A minibinder against a Rhizomicrobium carboxypeptidase regulatory-like domain-containing protein

The surface covered by this binder was a patchwork of helices, short strands and loops, drawn from distant parts of one chain. It belonged to a carboxypeptidase regulatory-like domain-containing protein from Rhizomicrobium, possibly just one domain of it.

The target: MKTRIFAIFVSIAGLCACSSPQTLGVRFDSREAAWFSARGTNSLNGTAIARAYTGNAKTCAALPVYLFPVTTYAKARMKALYGSESEGFNPALMGTPANFTDDDPAYFATSRTTNCDAKGRFSFSELPDGDYFLVGEVTWQDRRAGLPQGGYLMRRVSLSTGESKEVLLAH

The starting binder, with 83 residues in three helices: QSSSEELRELAKEILKEMKEEFQKHLKKKSGSKNKFKKQQLFQLRVEAFLEFLDEHEESGNLSPEKVLKVGEKYLKKMMKDLQ

Backbone model:
């Protein structure tokens, strides 16, 4: 059994696939995000849910949620990861890796982060008026193989005039 | 026991090959819109394969030959999706 299976794998996997990170090709310009550093009066609340193959709902409980200002760089990044500037889902195992050869640490530093609570709810407060990319992580490990499942949910959100917006990230 | 561990390791090798072949295809292909649907479909195919293993391992109906045959079935479906 092992010898036969091993020979099959050696024969099929002749060359190791060397995977290089993609190049995004757009630079982050912090001037486009200057508005994001202010404190405002808007709040953004919600939950993130992804369904397992079995149909069971999984939430973002105890996982991070990120809020990024909409910038030229962020739009390019969301298109590369999700195929959209408005909403999408990037699977944890088979999806596009979120590492680019030209990653800019300033982009990540220009974000707000919170964790979903035990009930899978998140909250951001004191947000300035503007457009945001909201990214929620809903991941888990397969019980037997330990492989990552679920993925990342993205939605573009606009906030203005002291509103309190409720959002459901769902896939 | 050790047979069950060997089956899990075989399944991990099959899944690693599925992921590597899929990622290699995506690097070569330019038509980016279909890429995102394919990623999600392949995730579902991986999840279906893992569910098959869970169900049959619990029932004691799993052998290395069965894991390989079903794994090849899901790999063939993945390769067809790449076309």
């Amino acid at each position: 059994m092992k010898t036969r299976i091993f020979a099959i794998f050696v024969s099929i996997a002749g060359l190791c696939a060397c995977s290089s990170p993609q190049t995004l090709g757009v630079r982050f310009d912090s001037r486009e995000a200057a508005w994001f550093s202010a404190r405002g009066t808007n709040s953004l609340n919600g939950t993130a849910i992804a369904r397992a193959y079995t149909g069971n709902a999984k939430t973002c409980a105890a996982l991070p949620v990120y809020l990024f200002p909409v910038t030229t760089y962020a739009k390019a990044r969301m298109k590369a990861l999700y195929g959209s500037e408005s909403e999408g889902f990037n699977p944890a195992l088979m999806g596009t890796p979120a590492n680019f050869t030209d990653d800019d640490p300033a982009y990540f530093a220009t974000s707000r982060t919170t964790n979903c609570d035990a009930k899978g709810r998140f909250s951001f407060s004191e947000l300035p008026d503007g457009d945001y990319f909201l990214v929620g992580e809903v991941t888990w490990q397969d019980r037997r193989a330990g492989l990552p499942q679920g993925g990342y949910l993205m939605r573009r959100v606009s906030l203005s005039t002291g509103e309190s917006k409720e959002v459901l990230l769902a896939h | 026991q050790s047979s069950s561990e060997e089956l899990r390791e075989l399944a991990k090798e099959i899944l690693k090959e599925m992921k590597e072949e899929f990622q290699k295809h995506l690097k070569k292909k330019s038509g980016s819109k279909n890429k995102f649907k394919k990623q999600q479909l392949f995730q579902l195919r991986v999840e279906a394969f893992l569910e098959f293993l869970d169900e049959h391992e619990e029932s004691g109906n799993l052998s290395p030959e069965k894991v390989l045959k079903v794994g090849e079935k899901y790999l063939k479906k993945m390769m067809k999706d790449l076309q």

Every structure and binding effect here came from computation, and none was measured. Each variant was compared with the parent, the best design up to that point. Mutated residues always belong to the binder, and the residues they touched belong to the target.

We began with Lys12 to His and Glu57 to Arg. Lys12, in the first helix, had rested on Ala145, and Glu57, in the second, had formed a salt bridge with Arg144. The variant underperformed in silico, with no reliable binding pose. Facing one arginine with another may have caused repulsion.

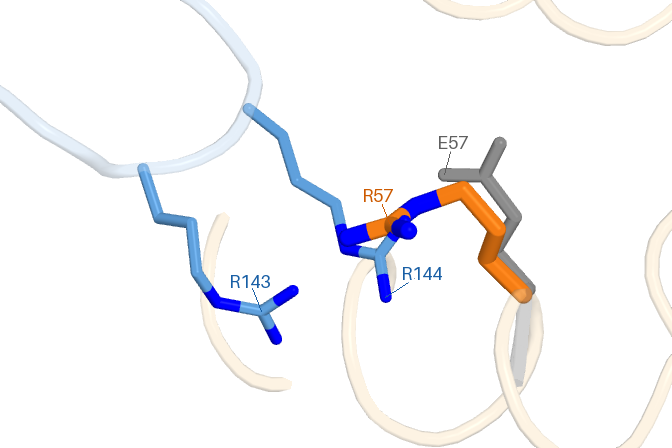
Glu57 to Arg, overlaid on the parent's pose near target Arg143 and Arg144, with the old side chain gray, the new one orange and the target blue. Each close-up shows one of several predicted models, with close polar atoms joined by dashes; the text follows the consensus of the predictions, so the two can differ.

Next came Glu13 to Gln, Phe36 to Leu and Glu51 to Asp. The glutamates had touched Phe9 and Tyr53 respectively, while Phe36, in the second helix, lay against Ala80 through Gly83. These mutations were expected to hurt badly, and the placement became uncertain. Leucine perhaps covered that patch less well than a flat ring.

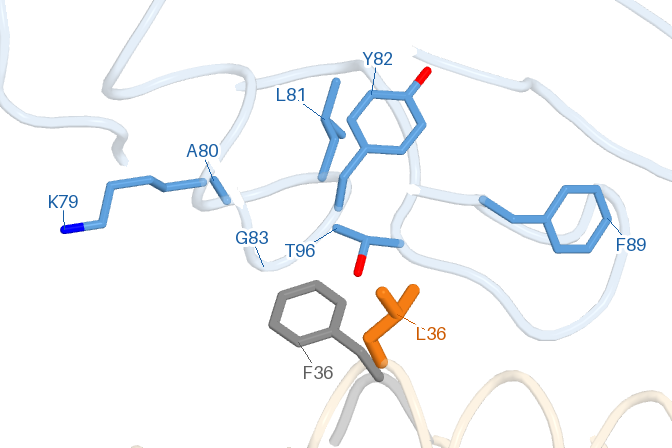
Phe36 to Leu, overlaid on the parent's pose near target Ala80 through Gly83.

Another variant paired Phe36 to Met, at that same patch, with Lys24 to Glu, where lysine had only grazed Ala17. It greatly underperformed in silico and found no convincing pose. Flexible methionine may also have been a poor substitute for a ring.

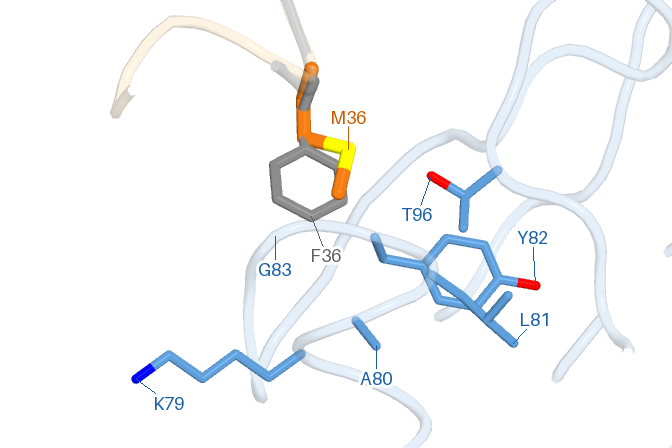
Phe36 to Met beside target Lys79 through Gly83.

Then came Phe22 to Thr, Lys35 to Gln, Gln43 to Tyr and Asp54 to Glu. Phe22 had leaned on Met94, and Lys35 had brushed Gln22, Ala80 and Thr96. Gln43 had hydrogen-bonded to the backbone of Leu93 and Met94, and Asp54 had paired with Arg144. The set was expected to hurt severely. No dependable pose emerged, possibly because the Met94 loop lost packing and polar partners together.

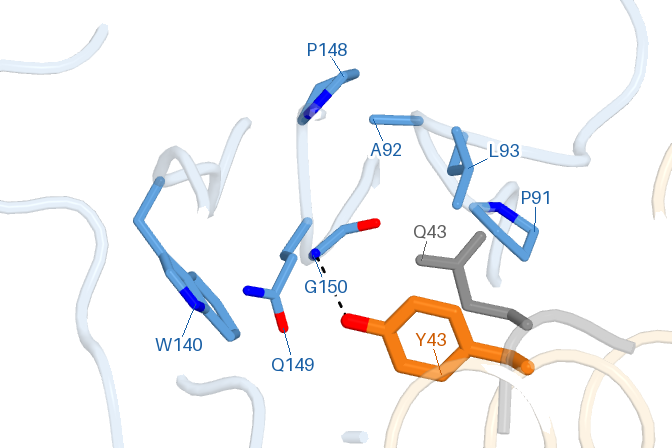
Gln43 to Tyr near target Pro91, Leu93 and Gln149.

Phe36 to Tyr was tried with Gln39 to Leu and Pro64 to Val. Beyond Phe36's helical patch, Gln39 had hydrogen-bonded to Thr96, and Pro64 had touched Met1. This variant underperformed heavily in silico, without a trustworthy pose. Keeping a ring was not enough here, perhaps because leucine could not replace glutamine's hydrogen bond.

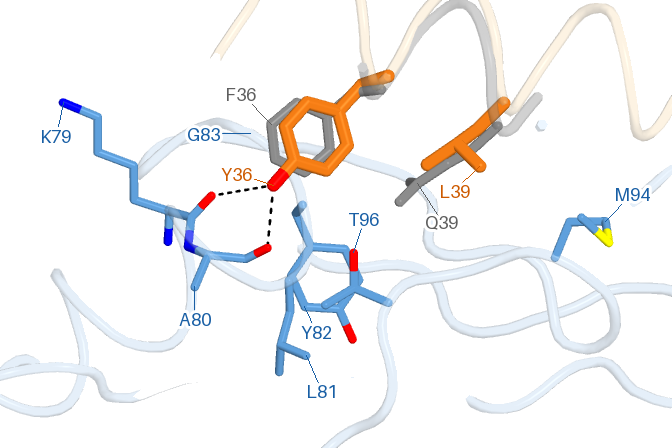
Phe36 to Tyr and Gln39 to Leu near target Tyr82, Met94 and Thr96.

Lys12 to Arg, Lys35 to Tyr and Phe36 to His revisited the contact with Ala145 and the region around Ala80. Together they were expected to hurt greatly. With the pose unresolved, no contacts could explain why.

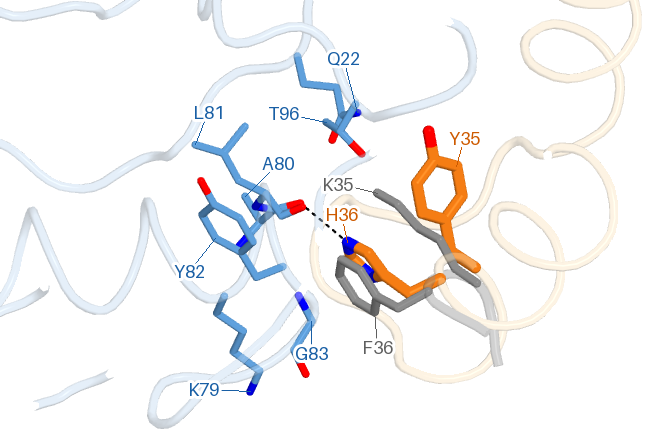
Phe36 to His and Lys35 to Tyr near target Gln22, Ala80 and Thr96.

Lys12 to Arg, beside Ala145, was then combined with Ser32 to Thr, at a loop position without steady target contact. This variant outperformed the parent in silico and replaced it, so both mutations carried forward. Arg12 hydrogen-bonded to the backbone of Ala145, while Thr32 stayed uninvolved. Arginine's reach and hydrogen-bond donors offered a plausible explanation, although neither mutation was tested alone.

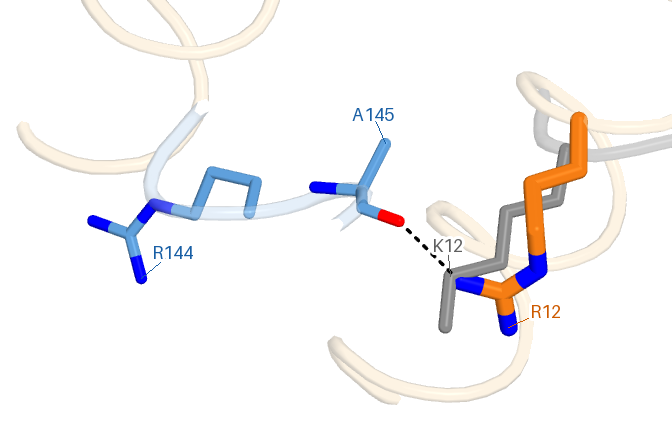
Lys12 to Arg beside target Arg144 and Ala145.

From there we moved to Gln40 to Asn, Phe42 to Ile, Asp54 to Gln and Lys69 to Arg. Gln40 had bonded to Phe89's backbone, Phe42 had touched Met94, Asp54 had paired with Arg144, and Lys69 had no regular partner. The combination was expected to hurt. Ile42 still reached Met94, but the shorter Asn40 and neutral Gln54 barely met their partners, suggesting that reach and charge mattered.

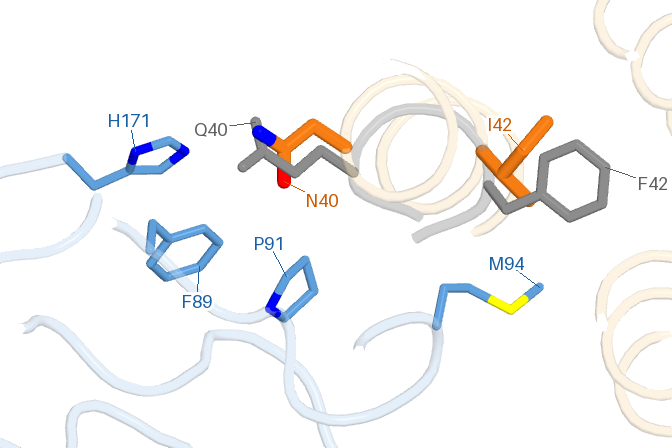
Gln40 to Asn and Phe42 to Ile near target Phe89, Pro91 and Met94.

Phe36 to His and Gln43 to Asn altered the residues lying against Ala80 through Gly83 and the Met94 loop. The pair underperformed sharply in silico and gave no credible pose. Asparagine may have been too short to reach the loop.

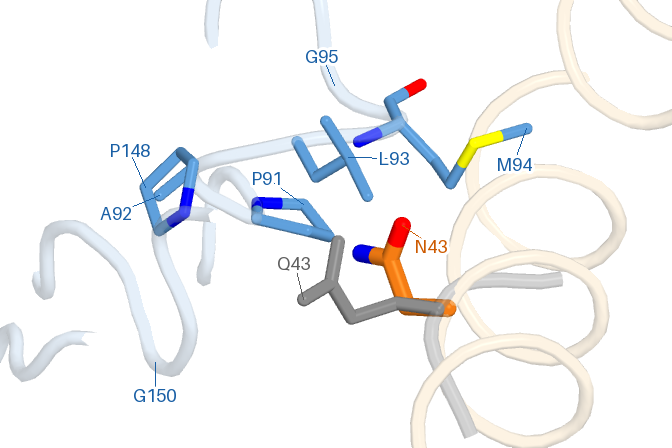
Gln43 to Asn, overlaid on the parent's pose near target Pro91, Leu93 and Met94.

Arg8 to Lys and Glu58 to Lys both concerned Arg144. Arg8 had bonded to its backbone despite their like charges, and Glu58 had formed a salt bridge with it. In silico, the variant roughly matched the parent, which stayed. Lys8 barely reached Arg144 and Lys58 lost steady contact, so those interactions seemed dispensable, unless reduced repulsion offset their loss.

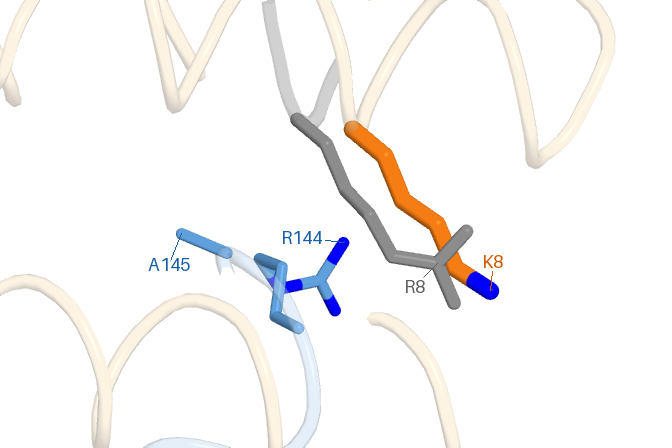
Arg8 to Lys beside target Arg144 and Ala145.

Arg12 to Pro came with Glu47 to Asp, Glu51 to Tyr and Glu58 to Phe. Arg12 had bonded to Ala145, Glu47 and Glu51 had flanked Tyr53, and Glu58 had paired with Arg144. These mutations were expected to hurt. Asp47 bonded to Gln149 and Tyr51 added contact with Thr54, but Phe58 found no partner. Pro12 touched Leu147, yet lost the hydrogen bond and may have strained its helix.

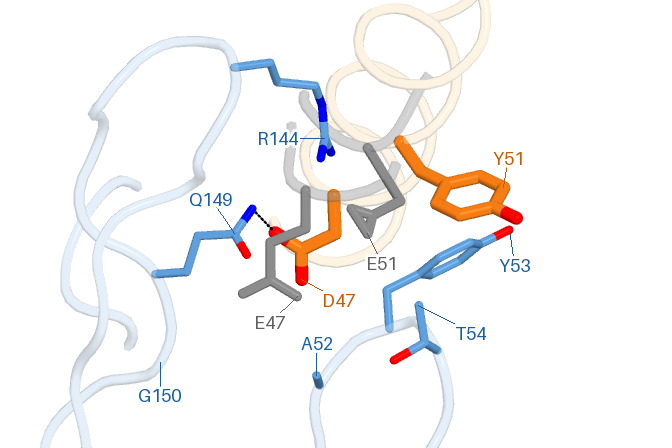
Glu47 to Asp and Glu51 to Tyr near target Tyr53, Thr54 and Gln149.

Arg8 to Lys, Phe22 to Ala and Phe36 to His changed residues that had touched Arg144, Met94 and Ala80 through Gly83, respectively. The variant underperformed in silico. His36 hydrogen-bonded to the backbone of Ala80, Leu81 and Gly83, but Ala22 scarcely reached Met94. Losing that hydrophobic cover was a likely cost.

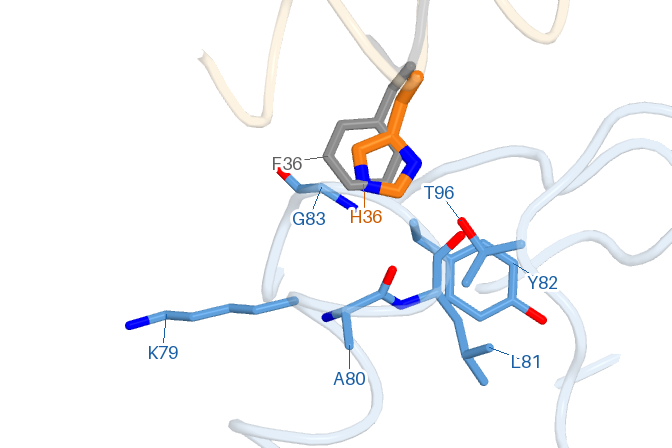
Phe36 to His beside target Ala80, Leu81 and Gly83.

Next were Glu17 to Tyr, Gln39 to Met, Leu44 to Ser and Val67 to Phe. Glu17 had touched Ile8 and Phe9, Gln39 had bonded to Thr96, Leu44 had skimmed Tyr53, and Val67 had no lasting contact. The expected harm was large, and the pose was uncertain. Like leucine earlier, methionine lacked the amide that probably suited position 39.

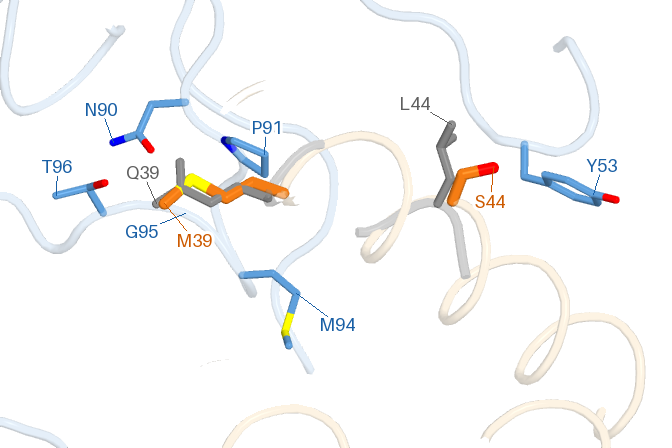
Gln39 to Met and Leu44 to Ser near target Tyr53, Met94 and Thr96.

Arg8 to Lys and Phe36 to His, at Arg144 and the Ala80 patch, returned with Lys16 to Leu, where lysine had made no steady contact. This variant greatly outperformed the parent in silico, and all three mutations carried forward. Lys8 touched the target only lightly, but Leu16 settled against Leu147, as did Arg12. His36 bonded to the backbone of Lys79 and Gly83 while retaining ring packing. Since earlier His36 variants had all underperformed, the gain probably depended on context, including the new leucine and an intact Phe22.

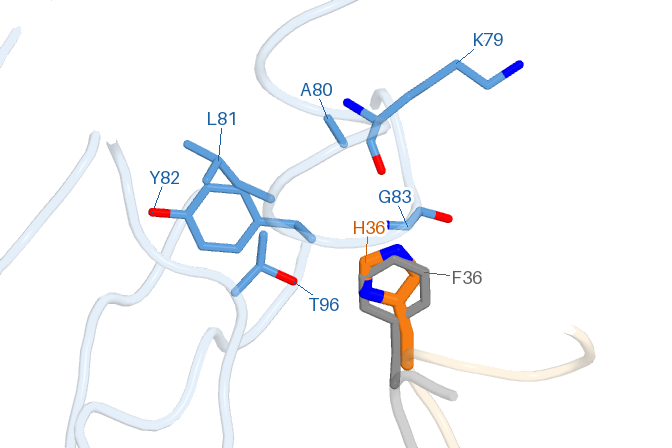
Phe36 to His beside target Lys79, Tyr82 and Gly83.

Leu10 to Gln, Asp54 to Asn and Glu57 to Gln followed. Leu10 had no consistent partner, whereas both acids had formed salt bridges with Arg143 and Arg144. The changes were expected to hurt substantially. The pose shifted, with Asn54 bonding to Asp142 and Gln57 to Arg144. Neutral hydrogen bonds apparently could not replace the charge pairing.

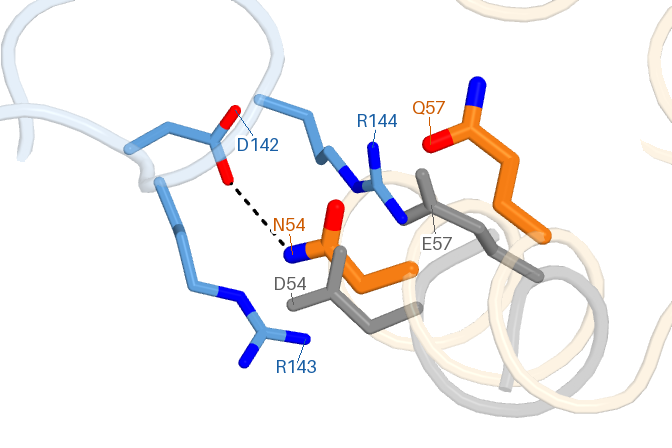
Asp54 to Asn and Glu57 to Gln near target Asp142, Arg143 and Arg144, with the parent overlaid on the new pose.

Then came Ala11 to Ser, Leu15 to Ile, Glu17 to Lys and Gln40 to His. The old residues had touched, in order, Arg144, Ala145 with Leu147, Ile12, and Phe89 with Pro91. The variant outperformed the parent in silico, and all four mutations were kept. Ser11 made only slight contact, while Ile15 and Lys17 stayed on Leu147 and Ile12. His40 preserved the bond to Phe89's backbone and added packing against that residue, which may have contributed.

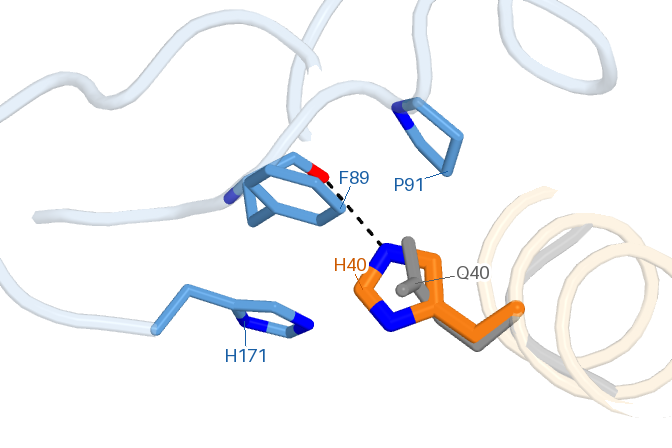
Gln40 to His beside target Phe89 and Pro91.

That was the best design overall, far outperforming the start in silico, with a confidently modelled interface.

Its sequence: QSSSEELKELSREIILKMKEEFQKHLKKKSGTKNKHKKQHLFQLRVEAFLEFLDEHEESGNLSPEKVLKVGEKYLKKMMKDLQ

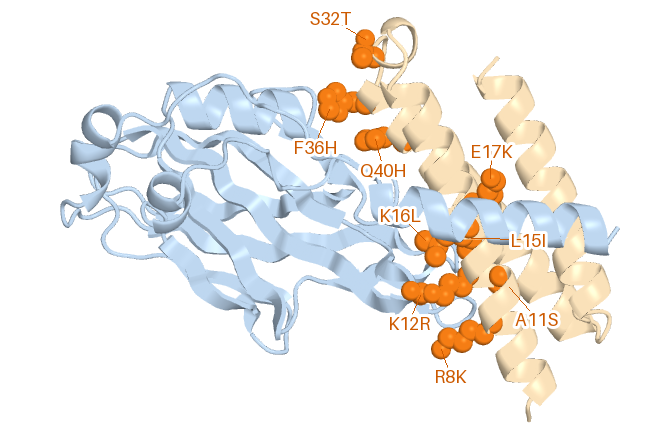
The final complex, with the target pale blue, the binder pale orange and side chains differing from the start as orange spheres.

What did this target want? The predictions favored acids at binder positions 54 and 57, facing the target's Arg143 and Arg144. They favored arginine at 12 and aliphatic side chains at 15 and 16 around target Leu147. The target's Met94 loop suited the binder's Phe22, Gln39 and Gln43, while histidines at 36 and 40 could combine ring packing with bonds to the target backbone.

The predictions argued against neutralizing those acids, shrinking Phe22, shortening positions 40 or 43, removing the amide at 39, or putting a nonaromatic residue at 36. Because mutations always came in groups, each of these preferences remained an inference.